A tyrosine set in a helix near the amino terminus is the most distinctive residue of the site considered here, offering both an aromatic face and a hydroxyl group among aliphatic and polar neighbours. The target was a NusB/RsmB/TIM44 domain-containing protein from Acholeplasmataceae, possibly represented by a single domain, and the binder was a helical miniprotein of 84 residues.

Target sequence: MEDKIARIKAMIYLYNADINNELDLDAKFIKEKCNDKLAYSIIIGTLMKLDSIDFLINKYITNYSLNRLNYVTRSIVRSATYELIYTDAKPEVVINTALDLCHEYTELEHGESSRLVNSLLDRIYKETKDGRS

Starting binder sequence: NEEEEESEEKIKELAAKLKKTKDPEERKKLVKEIAKEMKKALKSASSSERKVIIYIKMFKLMAKVANEEEVDQSFKGIQDIVLQ

Predicted structure:
Amino acid sequence: MEDKIARIKAMIYLYNADINNELDLDAKFIKEKCNDKLAYSIIIGTLMKLDSIDFLINKYITNYSLNRLNYVTRSIVRSATYELIYTDAKPEVVINTALDLCHEYTELEHGESSRLVNSLLDRIYKETKDGRS
Amino acid sequence: NEEEEESEEKIKELAAKLKKTKDPEERKKLVKEIAKEMKKALKSASSSERKVIIYIKMFKLMAKVANEEEVDQSFKGIQDIVLQ
């Protein structure tokens, strides 16, 4: 429950930063804006690794690009990728939370949506943490 | 709480009216009113968890009746209330 709330707060921050072209890392500003420790760590980590995260998303997304995702879906995928790759969060929890957020925010008429996100995140996790060539 | 519920009901009424409104200037007025009521609902919420739940409910509602610009406008300046 608290972890899900923290993930939603991170998504809200990243969504608003993205839409306003303010995805720069400003740790003091972010700390003043967000007092949830887990949300803060997800926001900071996502922004610190943003280029690597976007590269992974574009590498494994099929018939799409990161820039074609709506802002909400993009923010969900970015923060989920951060947690899958750079934290010890359980992958099934991270992915299921991301899918819940897609259902709540994007399923209406813009969602291409939870199936794409599930496939993408599952592939990213398997190819990076379990992916040995 | 009672204030939170009153604001949520007003938002639902305003959203229903927005859905039926085609005049751009009247849509702008409704979006501003919805934003005002969302701030009231969020400030009245008893916990951080409750604020997040309200935010999600309102975002989902607005996505059904408004375009992307109108959704962004109605949520302008609201994230601070939720992130604290």

All structures were predicted, and effects on binding were inferred from their computed interfaces rather than measured. The starting binder could not be placed reliably on the target. Each trial introduced several binder substitutions together into the best design so far, termed the parent, so individual contributions could only be inferred.

In trial 1, K60R, D72N and V82Y were predicted to strengthen binding. The binder now adopted a defined position. R60, in its third helix, hydrogen-bonded to the backbone of target E104, while N72, in the fourth, lay against target I19 and hydrogen-bonded to N20. In the terminal loop, the large ring of Y82 covered target K9, I12 and Y13 and hydrogen-bonded to the Y13 backbone. Anchors at such separate points may have fixed the orientation. This design became the parent.

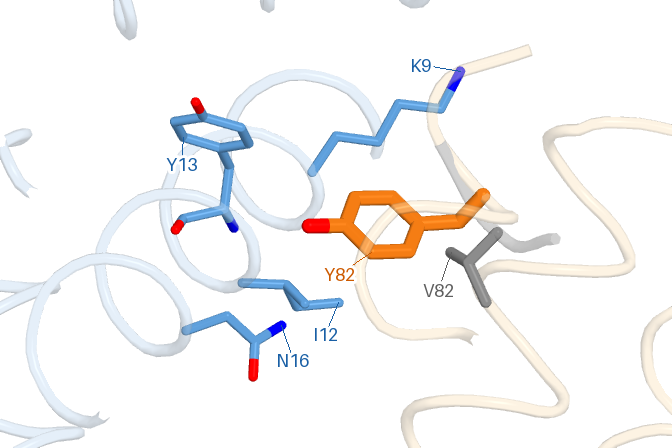
V82Y near target K9, I12, Y13 and N16, with the old side chain in gray, the new one in orange and target residues in blue. Each close-up shows one of several predicted models, with close polar atoms joined by dashes; some don't hold up in repeat predictions, and the text doesn't count them.

Trial 2 combined Y55F, R60M and D80T, which were predicted to weaken binding. No reliable placement remained. Phenylalanine lacked the hydroxyl with which Y55, in the third helix, had reached target N16, and methionine could not replace the arginine hydrogen bond to target E104. These losses seemed likelier causes than the change at loop residue D80, which had only grazed target F29 and K33.

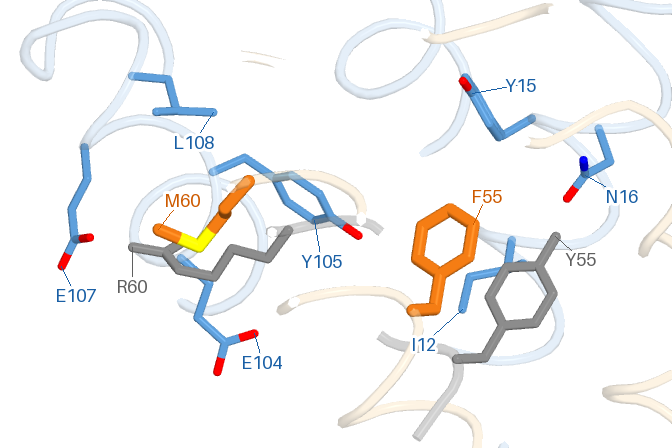
Y55F and R60M with target I12, Y15, N16, E104, Y105, E107 and L108.

With E68I and Q84Y, in trial 3, the binder was less likely to bind, by the model. Position 68, in the fourth helix, lost its contact with target Y71. The terminal tyrosine rested against target K33 but lacked the backbone-mediated hydrogen bonds of Q84 to K33 and N35, and binder L83 also lost its bond to N35. Ring contact apparently compensated poorly for polar pairing.

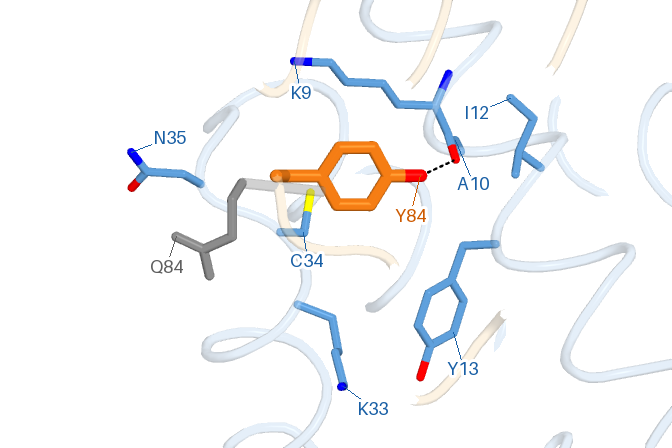
Q84Y with target K9, A10, I12, Y13, K33, C34 and N35.

The substitutions of trial 4, N72S and L83I, were predicted to be severely damaging. The complex could no longer be modelled with confidence. Serine may have been too short to reach target I19 and N20. Isoleucine, branching closer to the main chain than leucine, may have fitted poorly against target Y13, K33 and C34 or disturbed the backbone bond to N35.

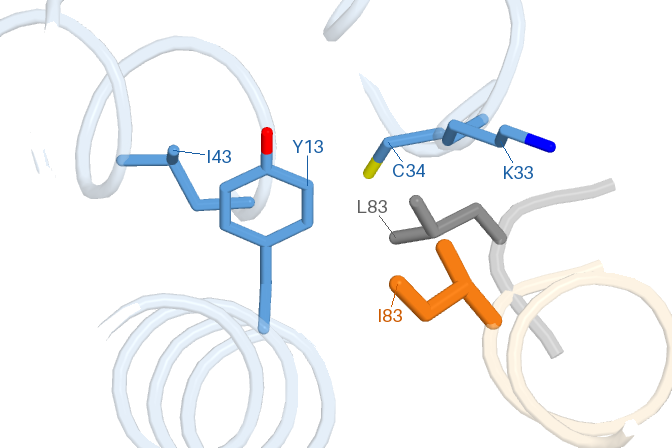
L83I with target Y13, K33, C34 and I43.

In trial 5, Q79S and Q84N, both in the terminal loop, were predicted to stabilize the complex greatly. N84 lay against target C34 and N35 and hydrogen-bonded to the backbones of E32 and N35, suggesting that the shorter amide suited this target loop. S79 retained little of the glutamine's contact with target N16. Binder F75 gained contact with target Y15 and L83 with K9, while Y82 moved from target I12 to K33. Both substitutions were carried into the new parent.

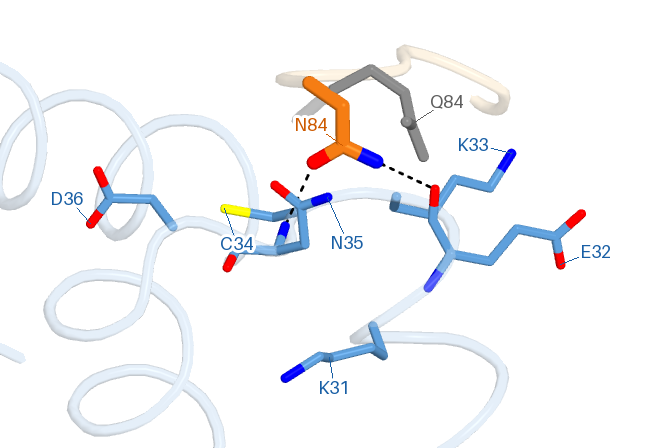
Q84N beside the target segment from K31 to D36.

Trial 6 introduced M38F, Y55I and R60F and was predicted to destabilize the complex severely. No dependable binding mode was found. Isoleucine removed the ring that had lain against target I12 and Y15, and phenylalanine could not donate a hydrogen bond to the backbone of target E104. M38, in the second helix, had no consistent target contact, so any effect there was probably indirect.

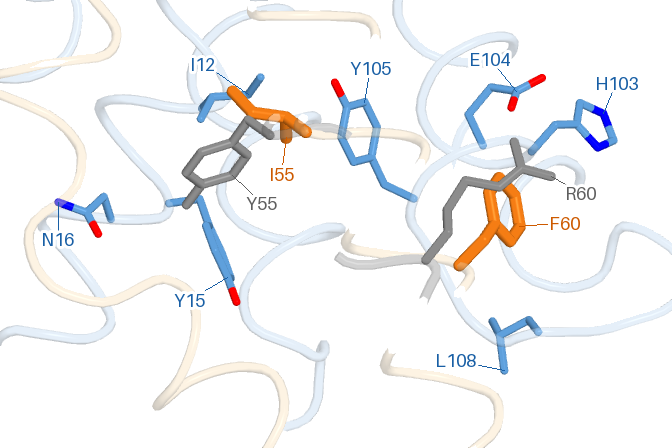
R60F and Y55I with target I12, Y15, N16, H103, E104, Y105 and L108.

R60I, F75L and D80P, tested in trial 7, were predicted to weaken binding substantially. I60 only brushed target E104, without the hydrogen bond. L75, in the fourth helix, still met target Y15, and P80 reached target Y13, but binder L83 lost its backbone pairing with target K33. The added nonpolar contact seemingly did not repay the lost polar anchors, and proline may also have constrained the loop.

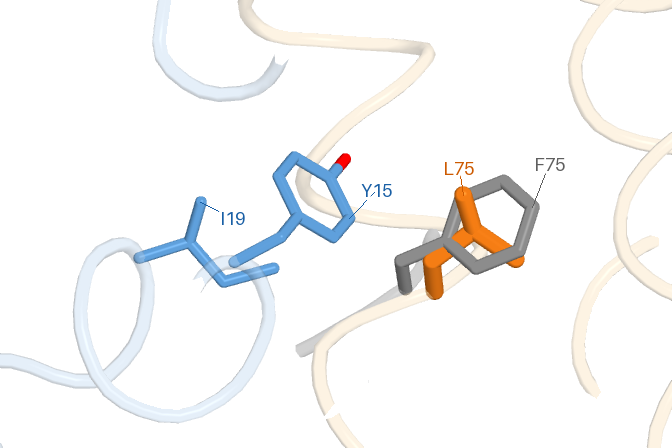
F75L with target Y15 and I19.

In trial 8, E68G and L83D made the binder far less likely to bind, by the model. The leucine had nestled among target K9, I12 and C34, whereas aspartate, which is costly to bury, remained only marginally near K33. Glycine gave up contact with target N70 and may have loosened the fourth helix. The binder shifted, gaining a salt bridge from R60 to target E104 but losing the contacts of V52 with target I8 and I12.

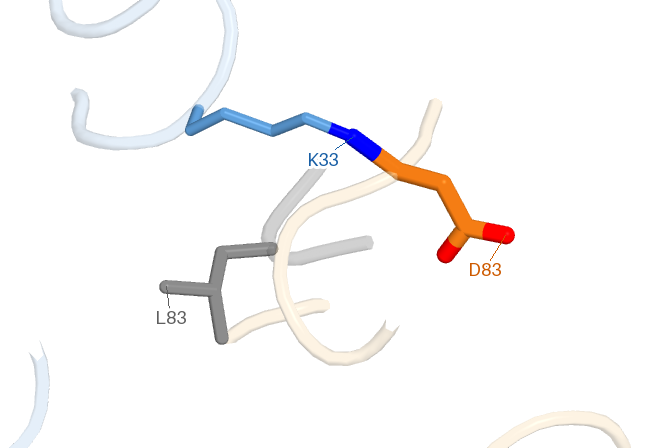
L83D with target K33, the earlier binder being overlaid on the new pose.

I56V and V71T were predicted to be tolerated in trial 9, with essentially no net change. The smaller valine, in the third helix, kept contact with target Y105 but not I8, suggesting that the I8 contact was dispensable. Binder position 71, in the fourth helix, stayed at the fringe of target Y15. The parent was retained.

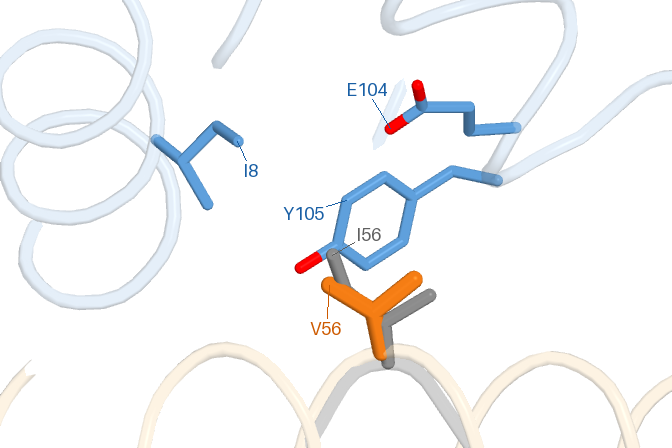
I56V with target I8, E104 and Y105.

Trial 10 paired E49D with Y55F, both in the third helix, and was predicted to be damaging. The shorter aspartate largely withdrew from target I5. F55 preserved the ring contacts with target I12 and Y15 and added Y105, so the contacts did not clearly explain the decline. Either the reduced reach at 49 or the missing hydroxyl at 55 could have contributed.

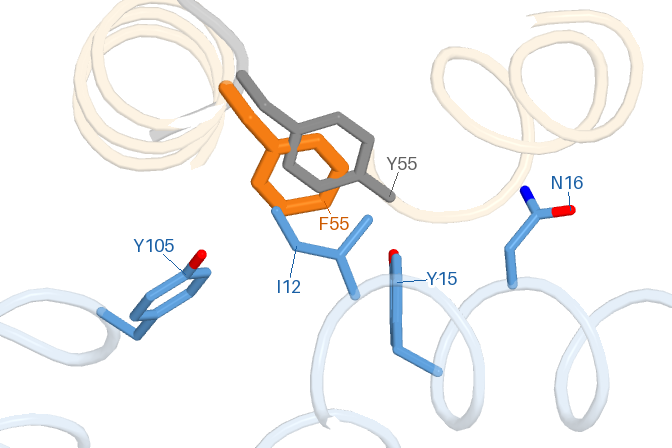
Y55F with target I12, Y15, N16 and Y105.

For trial 11, A63E and N84I were predicted to destabilize the complex markedly. Isoleucine, having no amide, lost the hydrogen bonds to target E32 and N35, and binder L83 no longer paired with the backbone of target K33. E63, in the third helix, made only slight contact with target Y105 and may have been disfavored by the nearby acidic target residues E104 and E107.

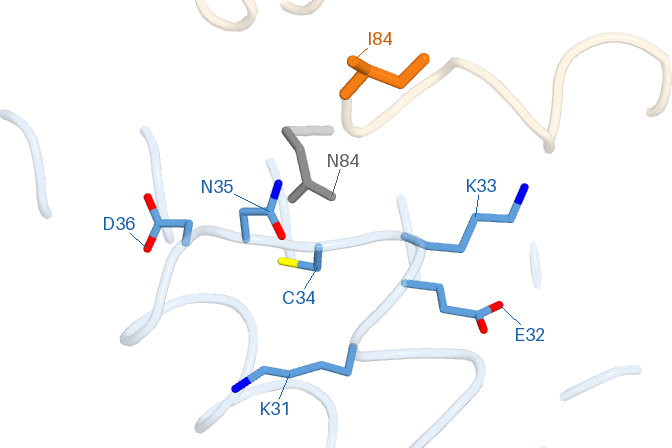
N84I beside target residues K31 to D36.

The design of trial 12, carrying V52F and I78T, was less likely to bind, by the model. F52, in the third helix, still met target I8 and K9 but no longer I12. T78, in the fourth, gained a hydrogen bond to target N16, yet binder S48 lost its bond to target K9, and F75 and K76 lost contact with target Y15 and I19. The bulky ring may have kept the helices from seating properly.

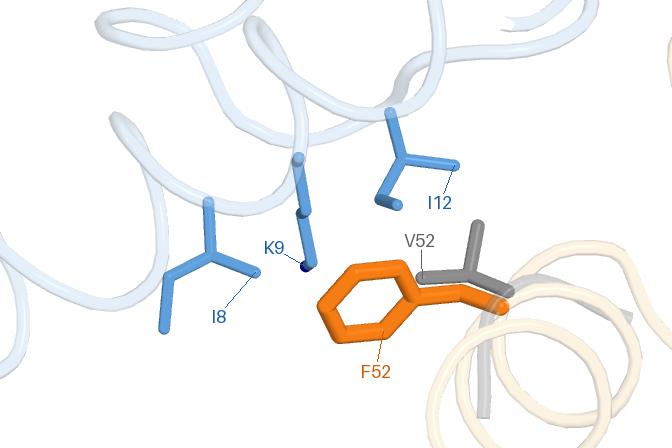
V52F with target I8, K9 and I12, the earlier binder being superposed on the new pose.

In trial 13, F59V and N72H were predicted to be highly damaging. The binder lost any well-defined position. F59, in the third helix, had bridged target Y15, V72 and Y105, a span that valine was probably too small to fill. Binder N72 had hydrogen-bonded to target Y15 and lain against I19, and the larger histidine ring may not have reproduced that geometry.

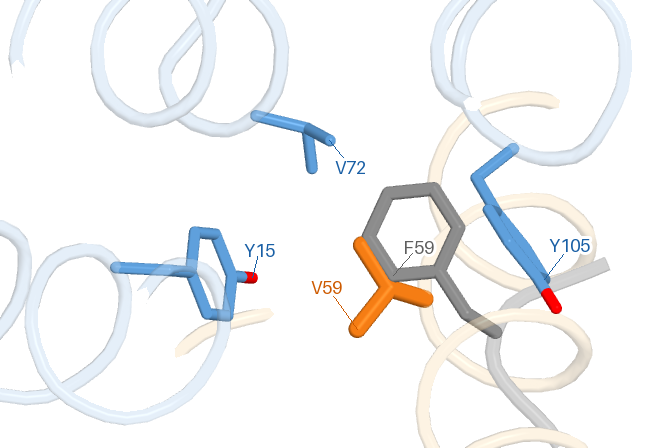
F59V with target Y15, V72 and Y105.

E49Y, Y82K and N84E, in trial 14, were predicted to weaken binding sharply. Y49 maintained contact with target I5, and K82 lay against target E32 instead of K33. E84 only skirted the target loop, and binder L83 lost contact with target C34. Glutamate cannot donate side-chain hydrogen bonds to backbone carbonyls as asparagine can, and target E32 and D36 may have repelled it.

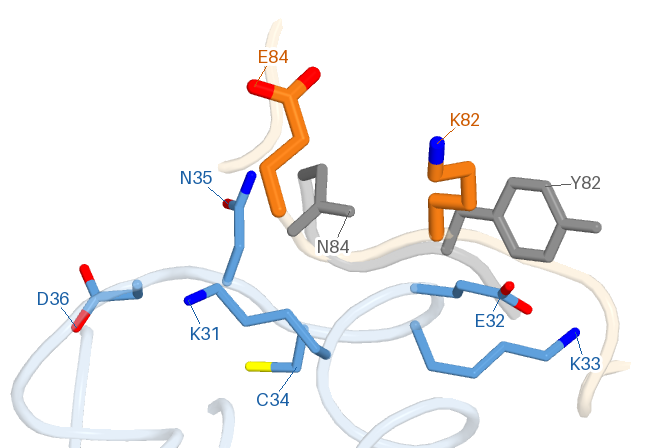
N84E and Y82K alongside the target stretch from K31 to D36.

Trial 15 brought together I56K and A63I, which were predicted to be advantageous. K56 left target I8 and lay along E104 and Y105, where its aliphatic stem and positive charge plausibly suited an aromatic and an acidic neighbour. I63 engaged target E107 and L108, a surface that alanine had scarcely reached. Binder K64 also gained contact with target L108, and S79 hydrogen-bonded to target N20. This design became the parent.

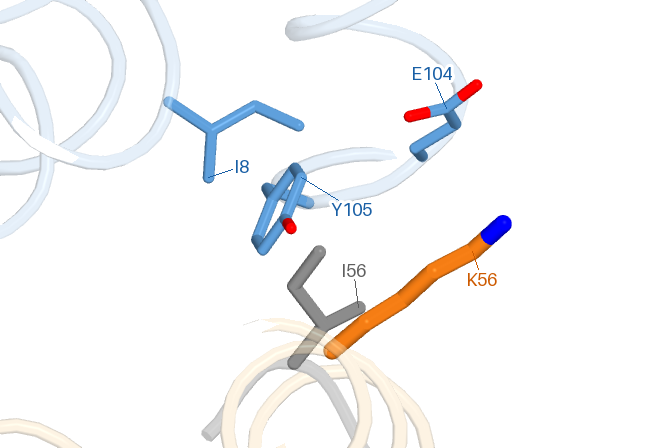
I56K with target I8, E104 and Y105.

In trial 16, S48D and I78F were predicted to destabilize the complex considerably. D48, in the third helix, replaced the serine hydrogen bond to target K9 with a salt bridge, while F78 made only glancing contact with target N16. Binder V52 lost contact with target K9, and S79 lost its bond to target N20. The charge pair, probably exposed to solvent, apparently did not offset these disturbances.

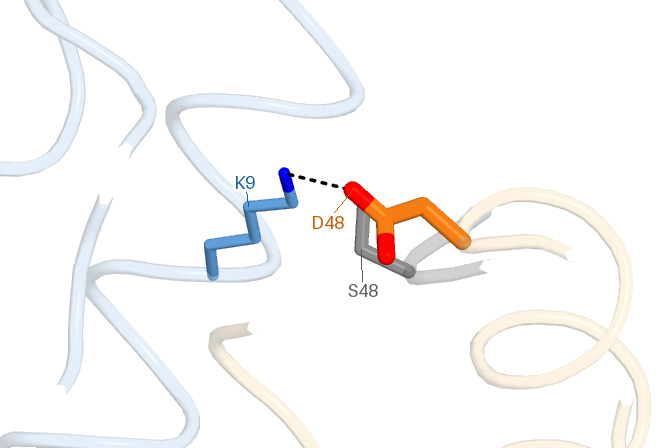
S48D with target K9.

With V65A and F75M, the binder of trial 17 was much less likely to bind, by the model. M75 touched target I12 as well as Y15, but the binder shifted, separating S48 from target K9 and V52 from I8 and K9. A flexible chain may have positioned the fourth helix less firmly than a ring. Position 65, in the third helix, had no consistent target contact in either form, although it may have supported the fold.

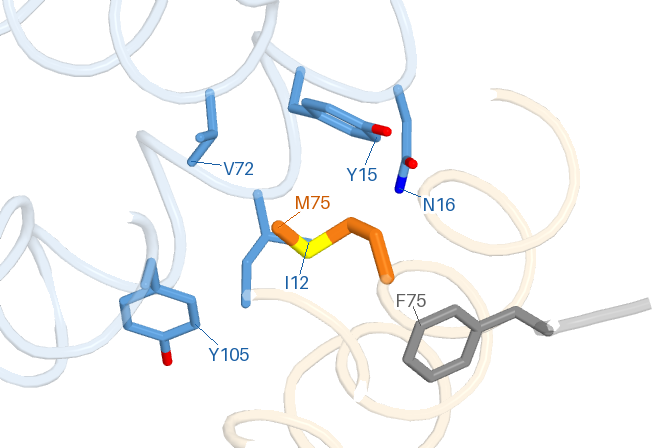
F75M with target I12, Y15, N16, V72 and Y105, the earlier binder being laid over the new pose.

The best design overall was that of trial 15, which carried I56K, K60R, A63I, D72N, Q79S, V82Y and Q84N. It had a confidently modelled interface and was predicted to bind far more strongly than the starting design.

Final binder sequence: NEEEEESEEKIKELAAKLKKTKDPEERKKLVKEIAKEMKKALKSASSSERKVIIYKKMFRLMIKVANEEEVNQSFKGISDIYLN

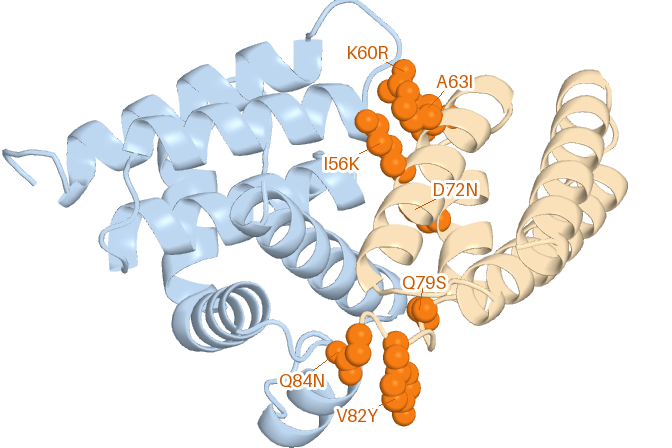
The whole final complex, with the target in pale blue, the binder in pale orange and side chains that differ from the start as orange spheres.

Taken together, the predictions favored an aromatic centre with polar anchors around it. Binder F59 and F75 met target Y15, Y55 covered target I12, and N72 supplied a compact amide that hydrogen-bonded to target Y15. Toward target H103 to L108, the preferred residues were arginine at 60 for backbone hydrogen bonding, lysine at 56 and a nonpolar isoleucine at 63. Beside target I8 and K9, small side chains were favored, with serine at 48 and valine at 52. In the binder's terminal loop, the predictions favored serine at 79 near target N20, tyrosine at 82 against target E32 and K33, leucine at 83 among target K9, I12, Y13 and C34, and asparagine at 84 for the backbone of target E32 and N35.

Although no substitution was tested alone, the predictions argued against removing the central rings or the hydroxyl at 55, placing nonpolar residues at 60 or 84, adding bulk at 52, and introducing acidic residues at 48, 63, 83 or 84. New contacts generally failed to help when established hydrogen bonds were lost with them.